Client: Which surface does this minibinder cover? The target is a DUF924 domain-containing protein from Ponticaulis.

Target sequence: MTAADNKDAIDFLDFWLSAGPSKWFSGGEAFDEKCRAYEALWEKGAAGELDSWADTASGMLSLIILLDQIPRNIFRGDAKQFSTDAKALDLARVAIERGDDKTQMMPTRNFFYLPFMHSEDLADQQLCCDLLRPLNSREHYYFALVHMDAIARFGRFPHRNKMLGRETTEAEKAYMKSGGFGA

Starting binder: SDEELREFLADIGMTEEQFEESLENLVEEMRKKGLSDEQIQQIVDAIQKEPSALLFFLMRYFPRMF

In silico complex, binder last:
């Protein structure tokens, strides 16, 4: 990783972590606009041009957040927001295997786990729950259980169907109408 | 209660200021979605009574990270 690449990784991570949970959970259009400054960086990450960020635990965290989180802010309402989830997940597997998540405390550590929580594969959902359960955070574990419930029921997140051009089943409609995730 | 609020904030890693900001953001989003002032106040009252309800409503109105 070059000195310039390391600076970019640090600057992005500082931007994201300093925004804090109010922006992460509910930042709205104003926060989305700030995130749009990172669209070009995200494109580089998607293209493999930032893979050297994965050489360190903090650079890995920066890259995972860039690929998993930024598109959700800048492509809100568009299927493109999910386009780098698979890459973020592959990176998160490597991060967990080498213990990068253990360099962070909650809530920051949770960003290593979000790619599993965003996966439509039940085994990934179960791993996310296993990683969060011993950390003694009721709220983060509740989020993991809510995500896993949708995948255990349907093998997919029903709230993504419209954006992905997937026809919603009657069971999925009933789930969302009853207050299911993403409704 | 104040204790329930402190426990919730510690759990999620949020300051009181960030909690209030999130609540304000939620209220604004509910208005955009067409909820009445009475409906919004009922939800705000529920969150003030049980702070963890904030995340339930954020998942409904801001499903971005969830």
């Amino acid at each position: 990783m070059t000195a310039a690449d390391n600076k970019d990784a640090i600057d992005f991570l500082d931007f994201w972590l300093s925004a804090g949970p109010s922006k992460w959970f509910s930042g709205g259009e104003a926060f989305d606009e700030k995130c749009r400054a990172y669209e070009a960086l995200w494109e580089k990450g998607a293209a493999g041009e930032l893979d050297s960020w994965a050489d360190t635990a903090s650079g890995m965290l920066s890259l995972i957040i860039l690929l998993d989180q930024i598109p959700r802010n800048i492509f809100r309402g568009d299927a493109k927001q999910f386009s780098t989830d698979a890459k973020a997940l592959d990176l998160a597997r490597v991060a967990i295997e080498r213990g990068d998540d253990k360099t962070q405390m909650m809530p920051t550590r949770n960003f290593f786990y979000l790619p599993f929580m965003h996966s439509e594969d039940l085994a990934d959902q179960q791993l996310c729950c296993d990683l969060l359960r011993p950390l003694n955070s009721r709220e983060h574990y509740y989020f993991a259980l809510v995500h896993m419930d949708a995948i255990a029921r349907f093998g997919r997140f029903p709230h993504r169907n419209k954006m992905l051009g997937r026809e919603t089943t009657e069971a999925e409609k009933a789930y969302m109408k009853s207050g299911g995730f993403g409704a | 209660s104040d204790e329930e609020l402190r426990e919730f904030l510690a759990d999620i890693g949020m300051t009181e200021e960030q909690f209030e900001e999130s609540l304000e953001n939620l209220v604004e989003e509910m208005r955009k979605k067409g909820l009445s002032d009475e409906q919004i106040q009922q939800i705000v009252d529920a969150i003030q009574k049980e702070p963890s309800a904030l995340l339930f409503f954020l998942m409904r109105y801001f499903p971005r990270m969830f």

Consultant: It covers an aromatic patch formed by the target's F25, Y142, F143 and F181, bordered by polar residues including S26, R76, S137 and E139. All structures and binding effects here are predictions; no binder has been made or tested.

Client: The first candidate is D11E/S52D/R60I/F62L, spread across the binder. How does it compare with the start?

Consultant: It is far less likely to bind, by the model. Binder D11 originally hydrogen-bonds to target S137 and the backbone of R138 and E139, while binder F62 rests against target S26. The candidate has no reliable placement, so its contacts cannot explain the drop.

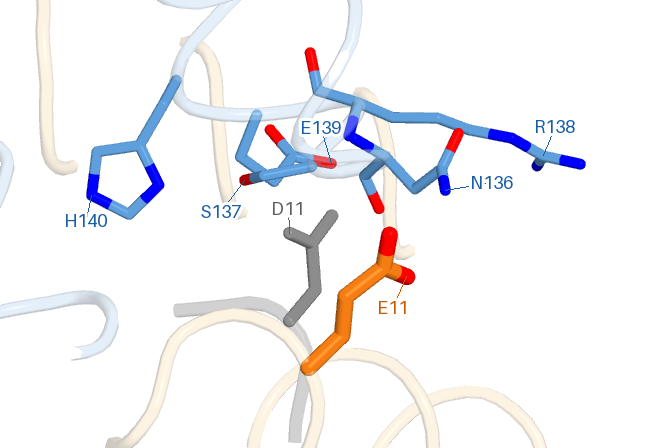
D11E overlaid on the earlier pose near target S137, R138 and E139, with the old side chain gray, the new one orange and target residues blue. Each close-up shows one of several predicted models, with close polar atoms joined by dashes; the discussion ignores those that don't recur across predictions.

Client: What about I12G/Q18E, in helices 1 and 2?

Consultant: Predicted binding becomes much less likely. Glycine gives up the isoleucine's contact with target F25 and H140, and glutamate loses the glutamine's contact with target P21. Binder D11 also leaves target S137. Removing a hydrophobic side chain may loosen this edge, though neither replacement is isolated.

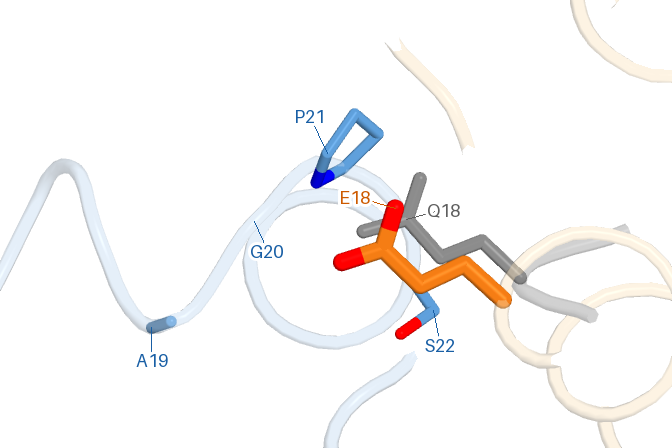
Q18E beside target P21 and S22.

Client: And F8L/G13S, in helix 1 and the following loop?

Consultant: The model makes this far less likely to bind. Serine settles against target P107, but leucine loses the phenylalanine's contact with target E139. Binder D11 again parts from target S137, which may contribute.

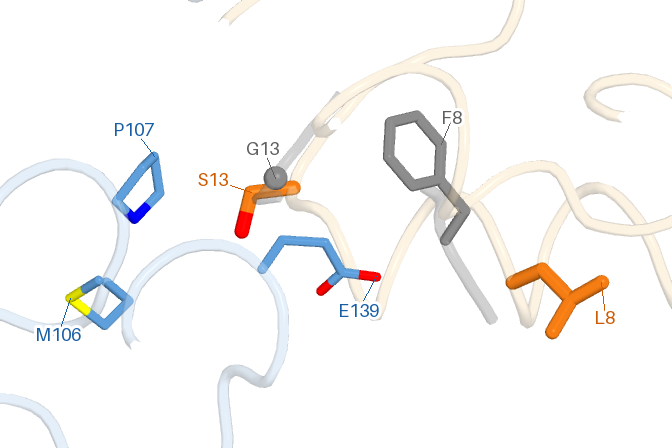
F8L/G13S with target M106, P107 and E139.

Client: How does I12F/F66W fare, with larger aromatics in helix 1 and at the tail's tip?

Consultant: It is about as likely to bind as the start, by the model. Binder F12 adds contact with target E139. The tryptophan keeps target F25, F143 and a backbone hydrogen bond to H147, but loses F181. Gains and losses may cancel.

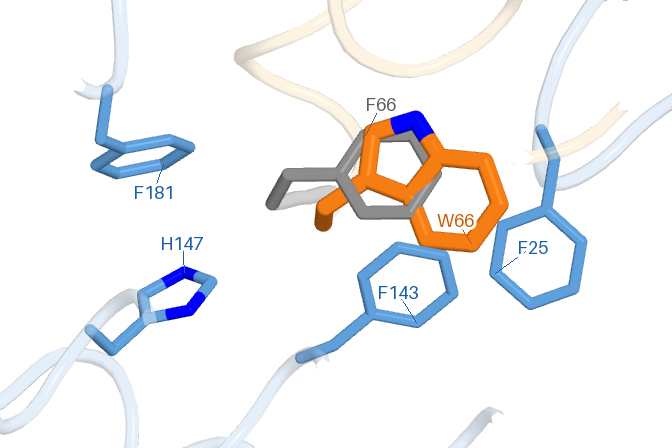
F66W among target F25, F143, H147 and F181.

Client: What does I12M/N25S/L55F/F56K do, across helices 1, 2 and 4?

Consultant: It is more likely to bind, by the model, and becomes the current lead, carrying all four forward. Methionine keeps target F25 and H140 and also reaches E139 and F143. Binder F55 lies against target F25 and F143, as leucine did, while binder S25 retains the hydrogen bond to the backbone of target S26. Lysine makes no lasting contact. Fuller coverage of the aromatic patch is a plausible reason, but the credit is shared.

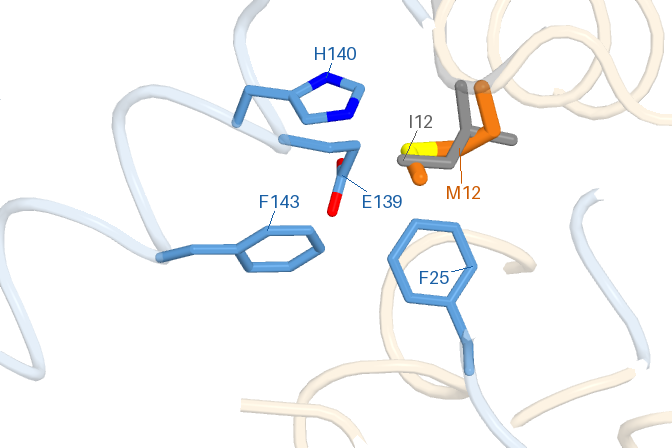
I12M with target F25, E139, H140 and F143.

Client: From that lead, what about M12I/S25N/M59P/F62P?

Consultant: Binding is predicted to be far less likely, and the pose shifts. Isoleucine retains only target E139. Binder M59 had spanned target Y142, F143, V146 and F181; proline loses them all and may disrupt helix 4. Binder position 62 moves from target S26 to F181.

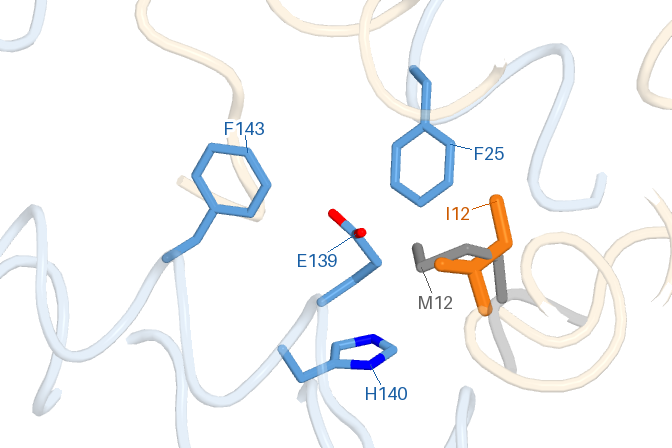
M12I with target F25, E139, H140 and F143.

Client: And F8T/E21I/L58F/M59F, in helices 1, 2 and 4?

Consultant: By the model, it is much less likely to bind. It removes binder E21, which hydrogen-bonds to target S22 and pairs with K23, and puts a rigid ring where flexible M59 sat. Without a dependable pose, the cause stays uncertain.

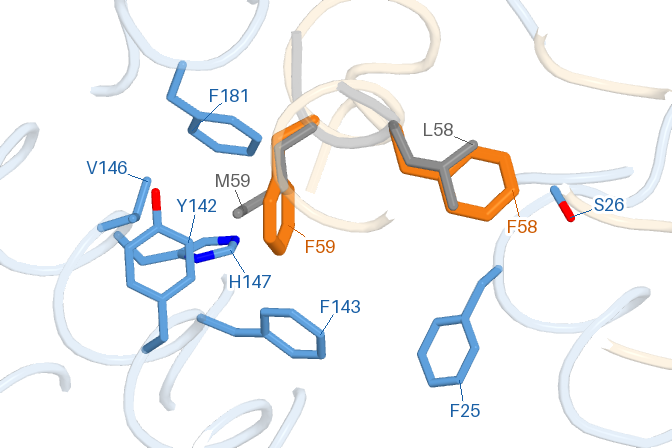
L58F/M59F overlaid on the earlier pose near target F25, Y142, F143 and V146.

Client: What happens with D11E alone?

Consultant: The model finds it less likely to bind. Glutamate preserves the hydrogen bonds to target S137 and the neighboring backbone, but loses close contact with S137 and E139. The shorter aspartate probably fits more snugly.

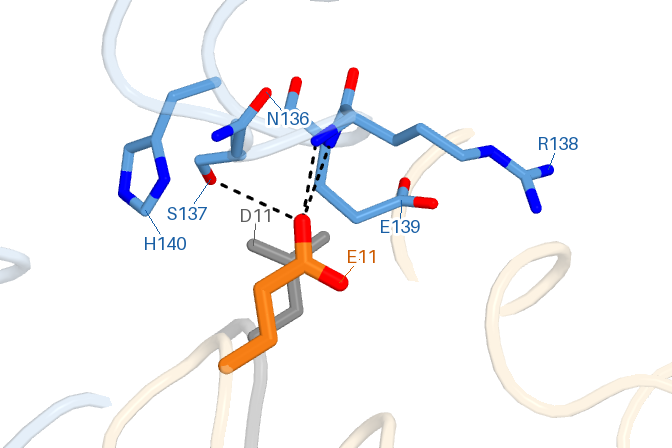
D11E beside target S137, R138 and E139.

Client: And F66L, at the binder's last residue?

Consultant: That lowers the predicted likelihood of binding. In the current lead, F66 nestles against target F143, H147 and F181, with backbone hydrogen bonds to H118 and H147. Leucine merely grazes H118, suggesting that the ring helps seat the tail.

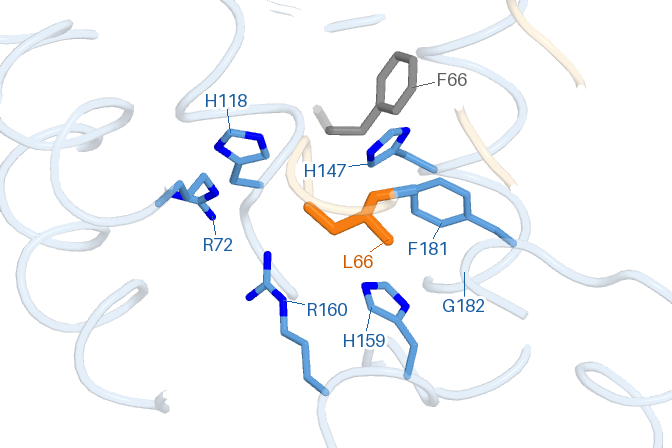
F66L near target H118, H147 and F181.

Client: How about L58R in helix 4?

Consultant: Less likely to bind, by the model. Leucine only brushes target S26, whereas arginine presses against it and hydrogen-bonds to the backbone of target F25. However, binder F62 loses target S26 and binder F66 loses target F181, so the new bond may come at the tail's expense.

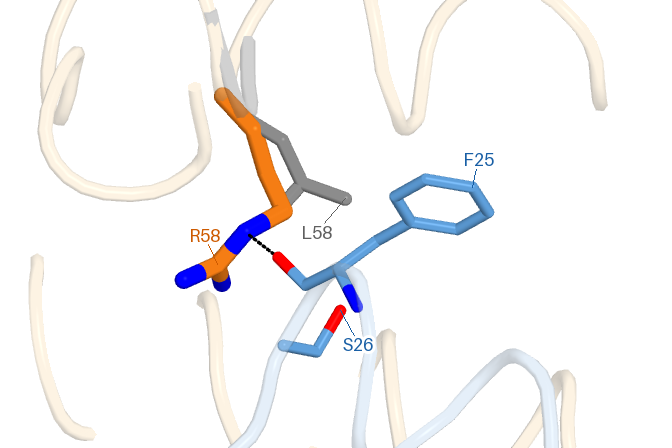
L58R beside target F25 and S26.

Client: What of R60K/F62A, where helix 4 meets the tail?

Consultant: The model rates it less likely to bind. Lysine, like arginine, hardly meets the target, while alanine gives up the ring's contact with target S26. Binder M12 also loses target F143. Weaker packing is a reasonable suspect.

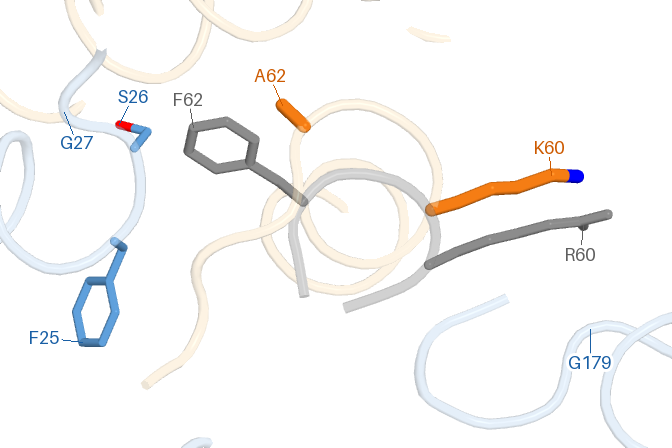
R60K/F62A with target F25, S26 and G179.

Client: And S52D/R60E/M65V/F66W, in helix 4 and the tail?

Consultant: Here binding is less likely, by the model. Aspartate forms a salt bridge with target R138 but sits near the similarly charged E139. Glutamate makes no steady contact, and valine keeps target F25. Tryptophan turns toward target F111 and L114, surrendering F181 and the hydrogen bonds to H118 and H147, which may outweigh the new ion pair.

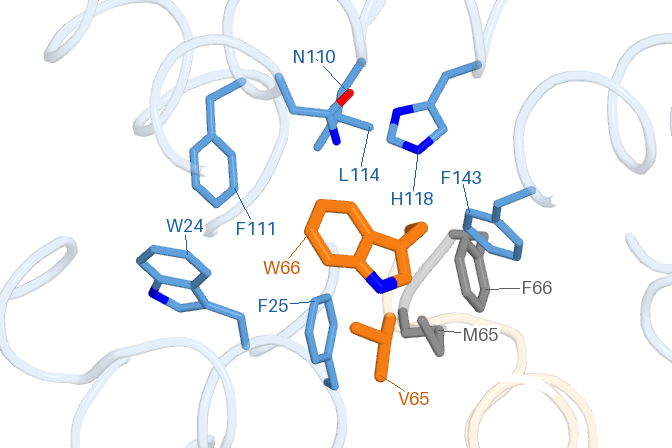
M65V/F66W with target F25, F111, L114 and F143.

Client: How does M65R/F66W compare?

Consultant: It is predicted to be less likely to bind. Arginine gains a salt bridge with target D32 and a hydrogen bond to the backbone of G27, but approaches positive R76. Tryptophan contacts target F25 and L114 and again loses the histidine bonds. Either repulsion or the displaced tip could be responsible.

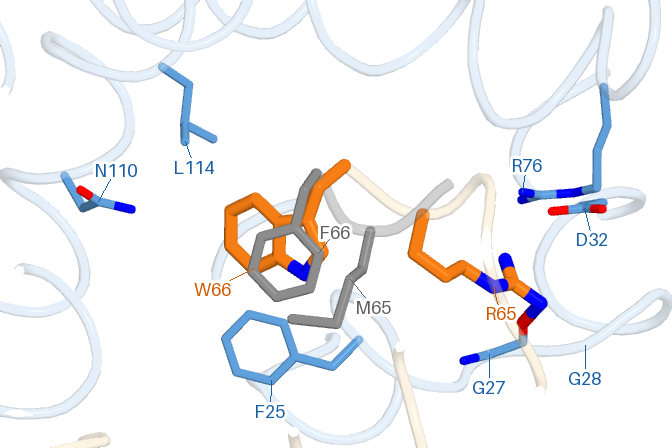
M65R/F66W with target F25, D32, R76 and L114.

Client: What about F8V/M65N, in helix 1 and the tail?

Consultant: This candidate is more likely to bind, by the model, and both replacements enter the current lead. Valine only skims target E139, so a ring seems dispensable there. Asparagine keeps the methionine's contact with target F25 and adds hydrogen bonds to its backbone and to target R76. Its amide may suit this polar rim, though its effect is not isolated.

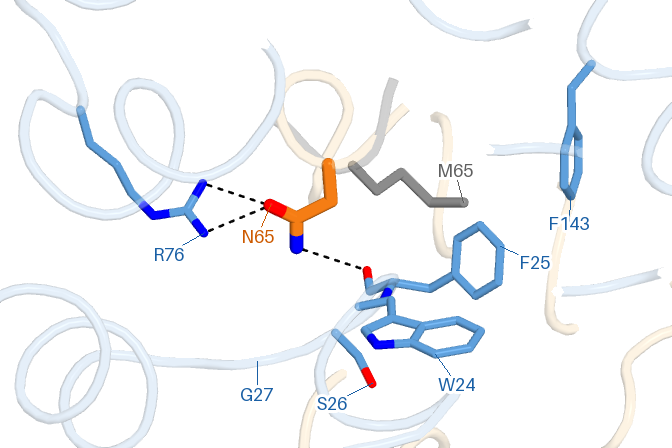
M65N with target F25, S26 and R76.

Client: And F55L/K56F, restoring two starting residues in helix 4?

Consultant: The predicted chance of binding falls sharply. Binder position 55 trades target F25 and F143 for E139. At 56, lysine lies against target Y142 in the current lead; phenylalanine keeps that contact and adds E139. Binder D11 loses its bonds to target S137 and R138. The pair appears to help seat the whole interface.

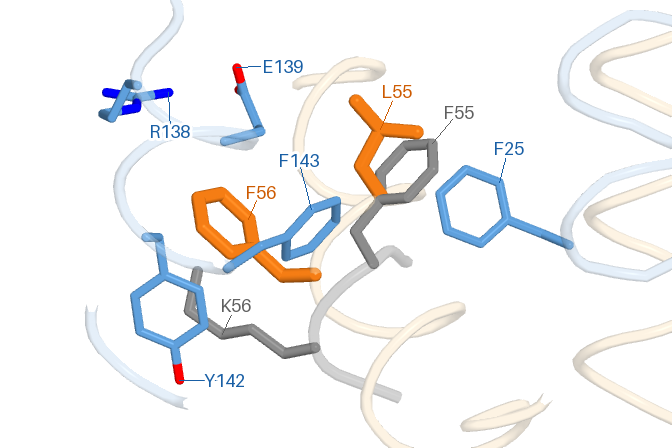
F55L/K56F with target F25, E139, Y142 and F143.

Client: What does R64E do in the tail?

Consultant: It makes binding more likely, by the model, and is carried forward. Arginine only skirts target R72 and R76, both positive like itself. Glutamate forms a salt bridge with R76 and hydrogen-bonds to target Q81 and the backbone of G77. Complementary charge is the natural explanation.

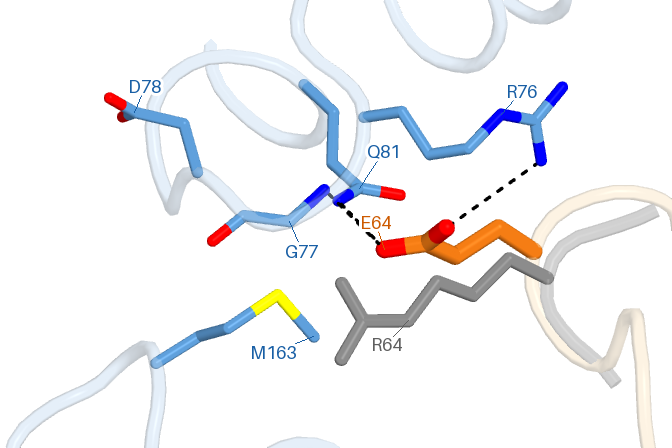
R64E with target R76, G77 and Q81.

Client: Which design is best overall?

Consultant: That one, carrying F8V/I12M/N25S/L55F/F56K/R64E/M65N. By the model, it is far more likely to bind than the start, with a confidently predicted interface.

Final binder: SDEELREVLADMGMTEEQFEESLESLVEEMRKKGLSDEQIQQIVDAIQKEPSALFKFLMRYFPENF

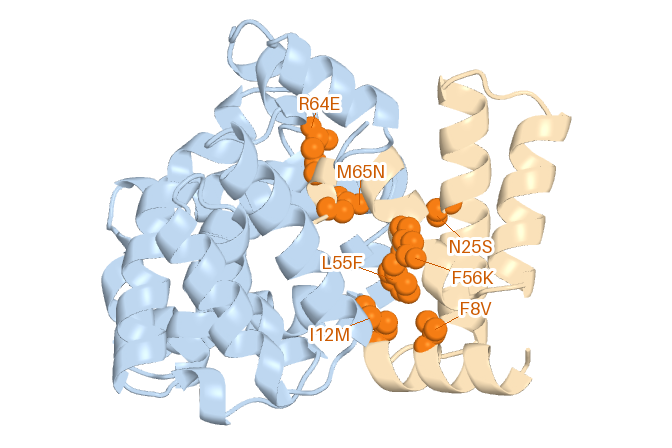
The final complex, with the target pale blue, the binder pale orange and side chains that differ from the start as orange spheres.

Client: So what does this target want from a binder?

Consultant: The predictions favor hydrophobic coverage of target F25, Y142, F143 and F181, supplied by binder M12, F55, M59 and F66. Around that core, they favor a short aspartate at binder 11 for target S137, and glutamate at 64 and asparagine at 65 for target R76. Binder E21 pairs with target K23, and binder F62 covers target S26. Single replacements directly support D11, E64 and F66; the other preferences rest on combinations.

The predictions discourage glutamate at binder 11, leucine at 66 and arginine at 58 or 64. More tentatively, they argue against glycine at 12, proline at 59 and new polar contacts that come at the cost of the aromatic patch.